User: The target is the Paenibacillus UPF0122 protein PSTEL_16630: MSQGNRLEKTNRINLLFAFYEPLLTDKQQTFLKYYFHDDFSLGEIAAEFEISRQAVYEHIKRAEQVLENYETKLGLLSKHETRTMYFGELRRIRNEAALPESYGQRLNEIVDSLENLE

The starting antibody Fv, with heavy (HC) and light (LC) chains each numbered sequentially, is: VH: QVQLQESGPGLVKPSQTLSLTCSFSGFSRLHSLRGGGWIRQPSGKGLEWLAHIYRSDDKHYNPSLKSRLTISKDTSKNQVSLKITSVTAADTAVYFCARLNTRLGIFPSWGQGTLVTVSS VL: DIQMTQSTSSLSASVGDRVTITCRASQSVSIYLNWYQQKPGKAVKLLIYWTFVLQSGVPSRFSGSGSGTDYTLTISSLQQEDFATYFCQQINSLPWTFGQGTKLEIK

Co-folded model of the target and the binder:
């Protein structure tokens, strides 16, 4: 069951931020961190930086659009989700196949290593 | 850097009400308390979520203790408080407060904890 | 209620080792799984949220993975300051619940 549209949008943007943060400007990173990670309202960010609430909103929306554009072109989040699904399947097959312990342990090491490359 | 400090009685007798207060500091002058939560840990055991309160004043309680718990906040003092009624020895634990980020569902900052012992 | 199980209560390891800590949920928590670090007398520290997102200020040697019911925390090269107890927490549904913890000890 979906958690509702606002929470789902928040989750997606934060997942994209985790992948693409180094490609954002310092200002974009700062506004997204205040809004999503520090749970500030637009008004609180506006007061902190002495700019209008509308200006804060526009900075955040622009940063969100940049994240979506990077995902459209690079697909890092989508590829991560796909790889995670297949790694889960590999672990399930490992458990069901009753492999010799050394093979099962080596398989787990390989999957863990591949997941940690990201 | 936001800092949190728990304050509580240390020792409480069975059947009494345990009152805890969490003070938040280190905000800039333009910031205020957003949300907070309480987690406890009995000696040598795991962590148990008790309650949290959102900036909006929406509250959520662990159902296993719900009728005994009251969470509140005082934004002017940057405090979040928890009361637990009718305490027993099972309520002996270290009590932590934590800042709540409602958008992410996380506790990014915790206090160091305060031990509360329920004993006659 | 969703029960979180950390099947290993303690692990022994040496500085420089690669360490993996596991957490299993009694039902799917989607990706809504956090990892915390606890040292005696210190505030609990958030390491990772939503399975793999590294909290600000946390060293890159920490990483998380998993989906559905099975999750892992990995420390790629263990440092002296990493000896602590690690808890997973699900936030998919209330009540939010923690694993029992895995204590990482010096070998």

Reply: All structures and binding effects here are computed rather than measured, and may be mistaken.

User: Summarise the predicted binding consequence of LC Y32L/F52M.

Reply: Reduced binding, so the starting design remains the current lead. There, LC Tyr32 hydrogen-bonds to target Asn11, and LC Phe52 rests against target Leu15, Phe19 and His80. The mutant cannot be placed reliably, so a need for these rings is only an inference.

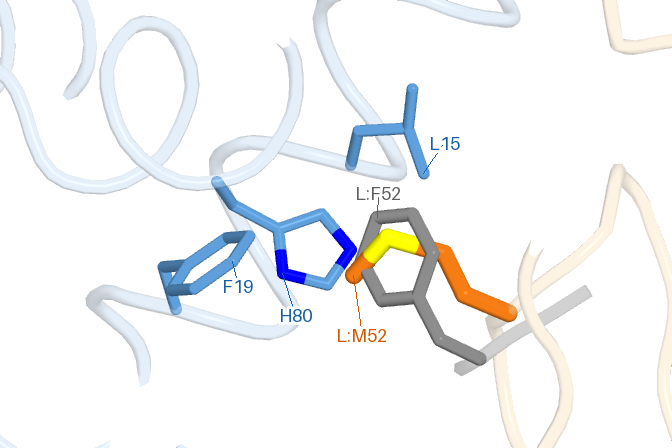
LC F52M near target Leu15, Phe19 and His80, with the old side chain gray, the new one orange and target residues blue. Each close-up shows one of several predicted models, with close polar atoms joined by dashes; the discussion ignores those that don't recur across predictions.

User: Is predicted binding preserved with HC L30I/R55N?

Reply: Yes, essentially, and the current lead stays. HC Ile30 keeps leucine's contact with target Ala47 and adds Glu44 and Glu48. HC Asn55 loses arginine's salt bridge to target Glu44 and its hydrogen bond to the Asp39 backbone. Gain and loss may cancel.

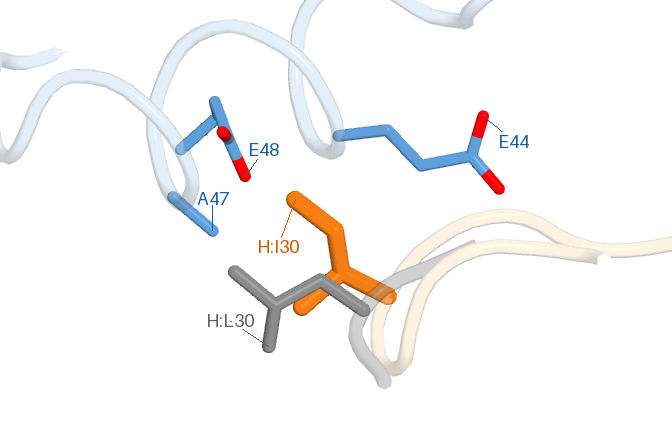
HC L30I beside target Glu44, Ala47 and Glu48.

User: Is HC N101K with LC Y32Q/W50F modelled to bind more tightly than the current lead?

Reply: No, more weakly. In the lead, HC Asn101 hydrogen-bonds to the target backbone at Phe36 and His37, while LC Tyr32 and Trp50 together cover target Asn11, Asn14 and Leu15. No dependable binding geometry emerges, leaving the cause unclear.

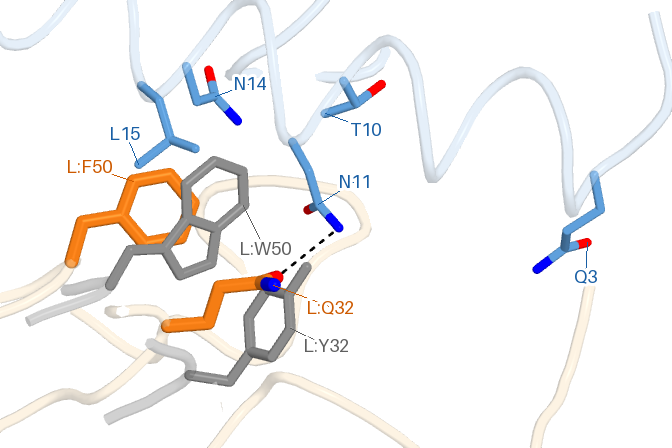
LC Y32Q/W50F with target Asn11, Asn14 and Leu15.

User: Does HC L30V/R103K reduce predicted binding?

Reply: No, it increases it greatly, and this mutant becomes the current lead. HC Val30 meets target Glu48 as well as Ala47. Like arginine, HC Lys103 lies against target Tyr35 and Phe36, pairs with Asp39 and hydrogen-bonds to the Tyr35 and Phe40 backbone, though the Asp39 backbone bond goes. HC His31 gains bonds to target Asp38 and Glu44, while HC Arg34 and Arg55 lose some contacts. The smaller side chains may let the loops settle better, but neither replacement is tested alone.

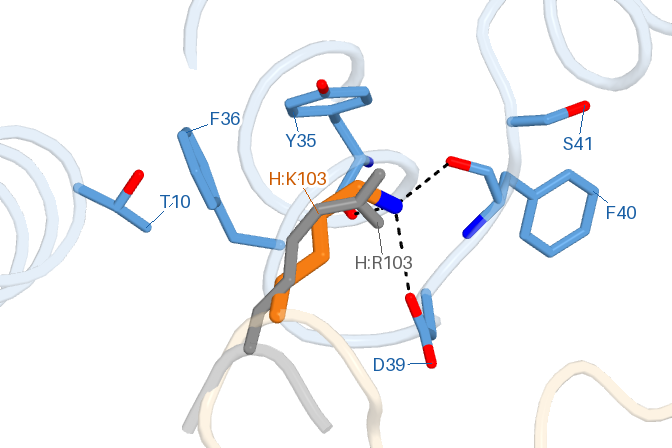
HC R103K among target Tyr35, Phe36, Asp39 and Phe40.

User: Is HC S56D/G105N expected to enhance or reduce affinity?

Reply: It is expected to enhance it, and both replacements carry forward. HC Asn105 brushes target Gln3 and Leu7, where glycine has no lasting contact, and HC position 56 stays unengaged. Such faint contacts do not explain the gain.

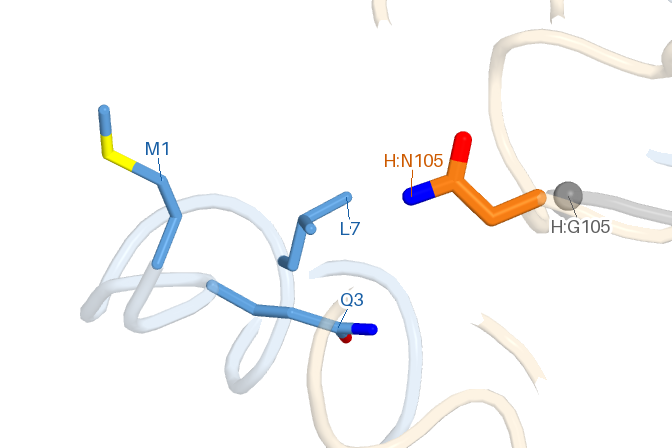
HC G105N near target Gln3 and Leu7.

User: What is the predicted consequence of HC H31Y with LC F52N?

Reply: Greatly reduced binding. HC His31 hydrogen-bonds to target Glu44 and the Asp38 backbone, whereas tyrosine only grazes Glu44. LC Asn52 gives up the hydrophobic contacts with target Leu15 and Phe19. These losses apparently outweigh gains such as a salt bridge from HC Asp56 to target Arg6.

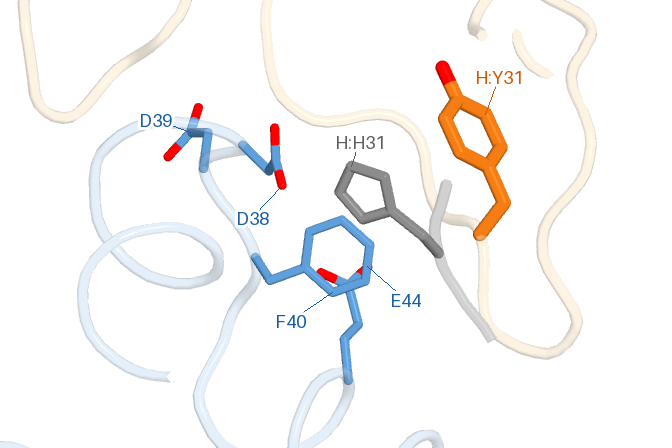
HC H31Y beside target Asp38, Phe40 and Glu44.

User: Does modelled binding hold up with HC K103E and LC W50T/N92S?

Reply: No, it falls sharply. HC Glu103 puts a negative charge beside target Asp39, probably turning attraction into repulsion. LC Thr50 retains only target Leu15 from tryptophan's patch, and LC Ser92 loses a faint contact with the target's N-terminus. Their separate costs are unresolved.

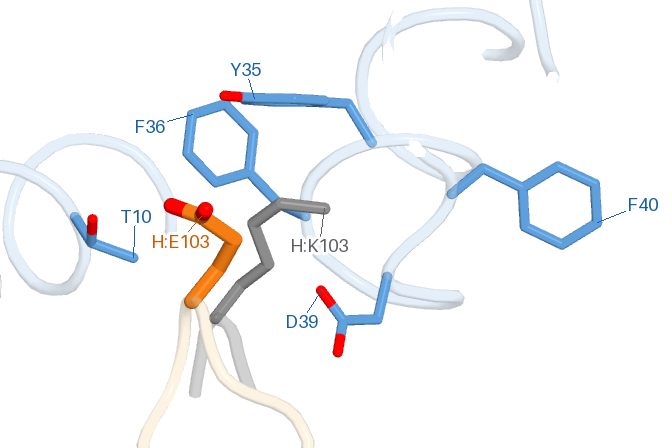
HC K103E with target Tyr35, Phe36 and Asp39.

User: Is HC L104D with LC N92D predicted to bind more tightly than the current lead?

Reply: No, far more weakly. HC Asp104 trades leucine's packing against target Asn14 for a hydrogen bond, which may not repay the cost of stripping water from a carboxylate. LC Asp92 finds no stable partner.

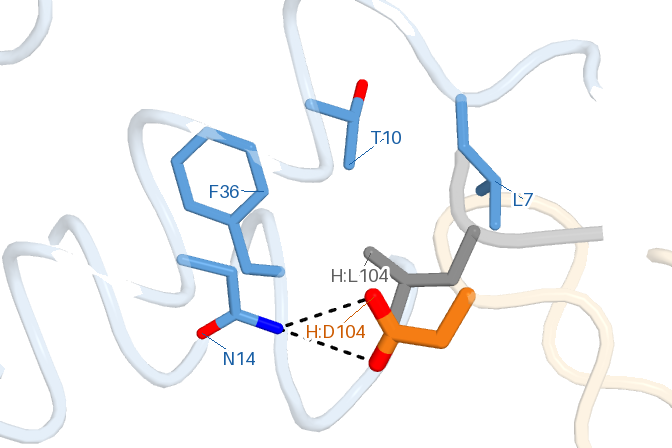
HC L104D near target Asn14 and Phe36.

User: Does HC K103Y with LC N92Y reduce computed binding?

Reply: Yes, severely. HC Tyr103 still lies against target Tyr35 and Phe36 but lacks lysine's backbone hydrogen bonds and salt bridge to Asp39, suggesting that packing alone is insufficient here. LC Tyr92 merely skims target Ser2, though it could contribute to the loss.

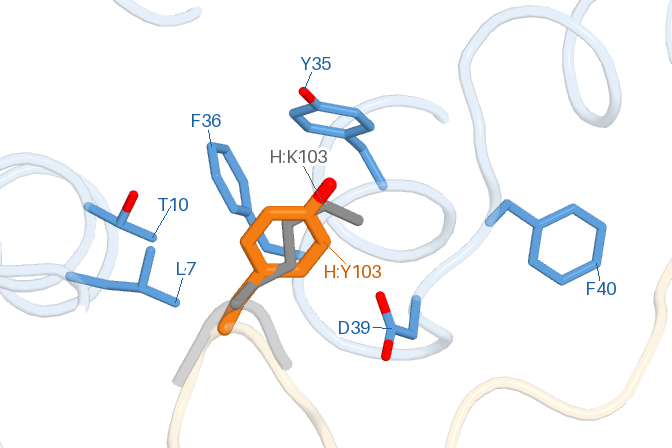
HC K103Y among target Tyr35, Phe36 and Asp39.

User: Should HC R55H/N105S with LC L54R be expected to raise or lower affinity?

Reply: It is expected to raise it, making this the current lead. HC Ser105 settles against target Leu7, which asparagine hardly touches, and HC Arg34 gains a salt bridge to target Asp39. HC His55 only brushes target Arg6, and LC Arg54 has no steady partner. A closer local fit is plausible, but no single replacement can take the credit.

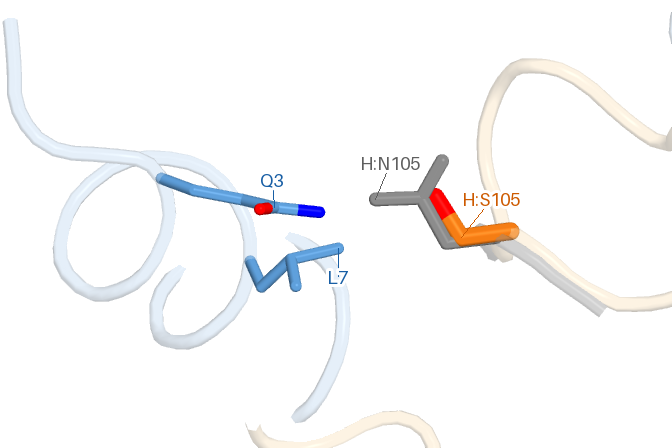
HC N105S beside target Gln3 and Leu7.

User: Summarise the predicted effect of HC H31N with LC W50T.

Reply: Essentially unaltered binding, so the current lead stands. HC Asn31 loses histidine's hydrogen bonds but stays against target Phe40 and Glu44. LC Thr50 keeps only target Leu15, while LC Ile91 picks up target Leu7, perhaps compensating.

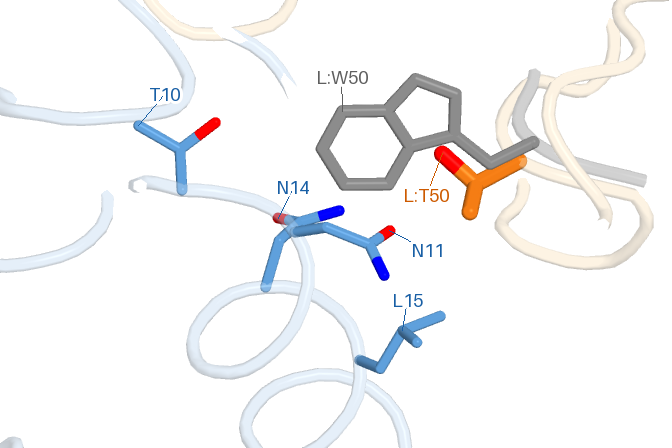
LC W50T with target Thr10, Asn11, Asn14 and Leu15.

User: Is computed binding preserved with HC S32D and LC L94I?

Reply: Yes, about level, and neither is kept. HC residue 32 bonds to target Glu44 through its own backbone, which may be why aspartate is tolerated despite the like charge. LC Ile94 loses only a glancing contact with target Gln3.

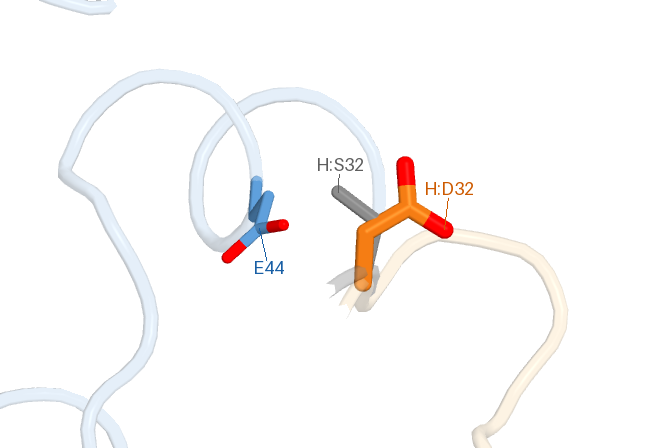
HC S32D beside target Glu44.

User: Is HC R34L with LC F52I modelled to bind more tightly than the current lead?

Reply: No, predicted binding is weaker. HC Leu34 cannot make arginine's salt bridge or backbone hydrogen bond to target Asp39, and nearby HC Val30 and His31 also shed contacts. LC Ile52 holds target Leu15 and Phe19 but misses His80. Either replacement could be responsible.

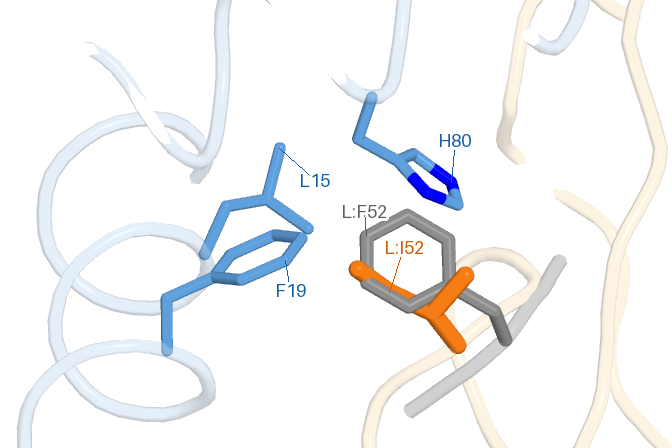
LC F52I near target Leu15, Phe19 and His80.

User: Does HC S32K/N101M reduce predicted binding?

Reply: Yes, it does. HC Lys32 retains the backbone bond to target Glu44. HC Met101 rests against target Asp38 and Asp39 but loses asparagine's hydrogen bonds to the Phe36 and His37 backbone. The missing amide may matter, although this pair does not isolate it.

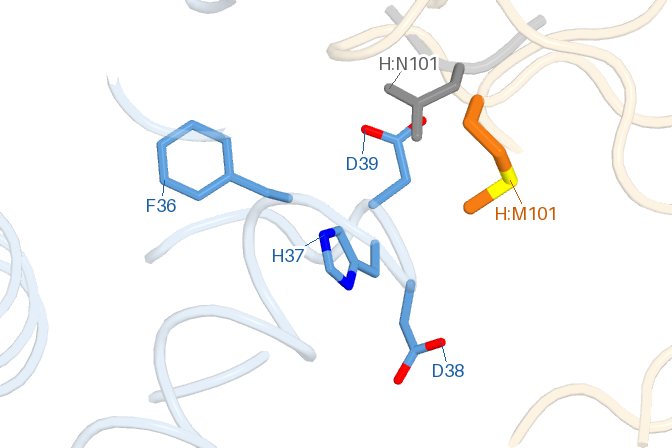
HC N101M with target Phe36, His37, Asp38 and Asp39.

User: Is HC T102R/L104M expected to enhance or reduce affinity?

Reply: It is expected to reduce it. HC Thr102 hydrogen-bonds to target Asp39 through both backbone and side chain, whereas arginine scarcely touches it, and the HC Arg34 salt bridge also disappears. HC Met104 adds packing against target Phe36 and His37, apparently too little to compensate.

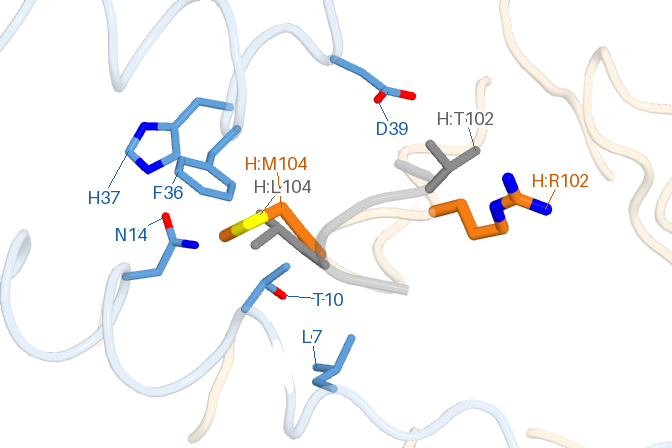
HC T102R/L104M near target Asn14, Phe36, His37 and Asp39.

User: What is the predicted consequence of HC R99K with LC W50S?

Reply: Little change in binding, so the current lead stays. HC Lys99, like arginine, only skirts target Asp38 and Asp39. LC Ser50 exchanges tryptophan's broad packing for a hydrogen bond to target Asn11, while LC Tyr32 loses its own. The large ring seems dispensable here.

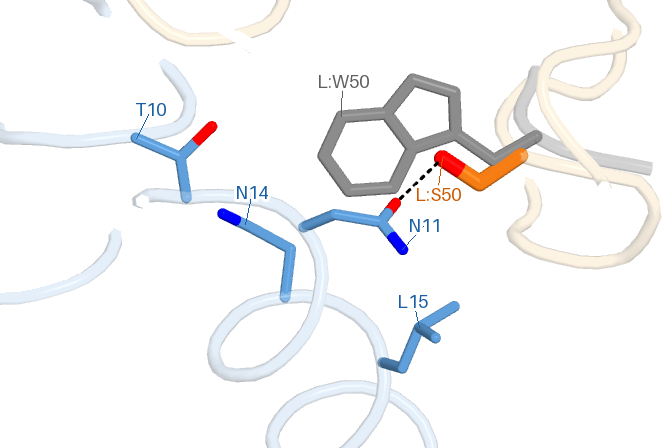
LC W50S with target Thr10, Asn11, Asn14 and Leu15.

User: Which design ranks best overall?

Reply: The one carrying HC L30V/R55H/S56D/R103K/G105S and LC L54R, predicted to bind far better than the start: VH: QVQLQESGPGLVKPSQTLSLTCSFSGFSRVHSLRGGGWIRQPSGKGLEWLAHIYHDDDKHYNPSLKSRLTISKDTSKNQVSLKITSVTAADTAVYFCARLNTKLSIFPSWGQGTLVTVSS VL: DIQMTQSTSSLSASVGDRVTITCRASQSVSIYLNWYQQKPGKAVKLLIYWTFVRQSGVPSRFSGSGSGTDYTLTISSLQQEDFATYFCQQINSLPWTFGQGTKLEIK

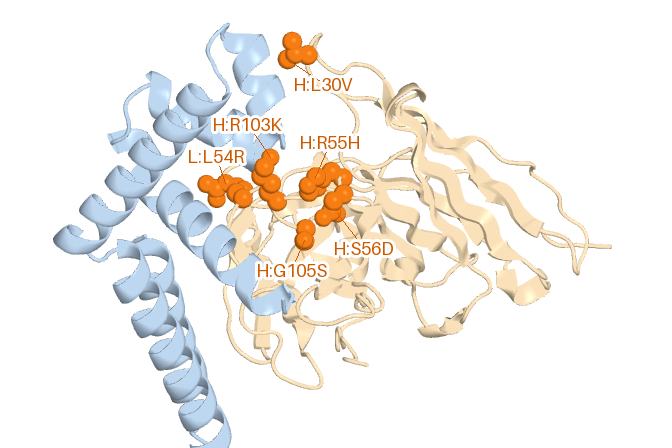
The final complex, with the target pale blue, the binder pale orange and side chains that differ from the start as orange spheres.

User: What does this target want from a binder?

Reply: The predictions favor positive charge and hydrogen-bond donors around target Tyr35 to Phe40, especially Asp39. HC Lys103 and Arg34 supply the salt bridges, and the short, polar HC Asn101 and Thr102 add hydrogen bonds. Mutants that put acidic, aromatic or hydrophobic residues at these sites fare worse, as does one with arginine at HC 102, so geometry seems to matter alongside charge.

Along the target helices, they favor aromatic LC Tyr32 at target Asn11 and LC Phe52 at target Leu15, Phe19 and His80, with leucine rather than aspartate at HC 104. Compact HC Val30 and Ser105 accompany gains. HC 31 appears to accept histidine or asparagine, while tyrosine is best avoided, and LC 50 can tolerate small polar residues. Because every mutant combines replacements, each of these preferences remains an inference.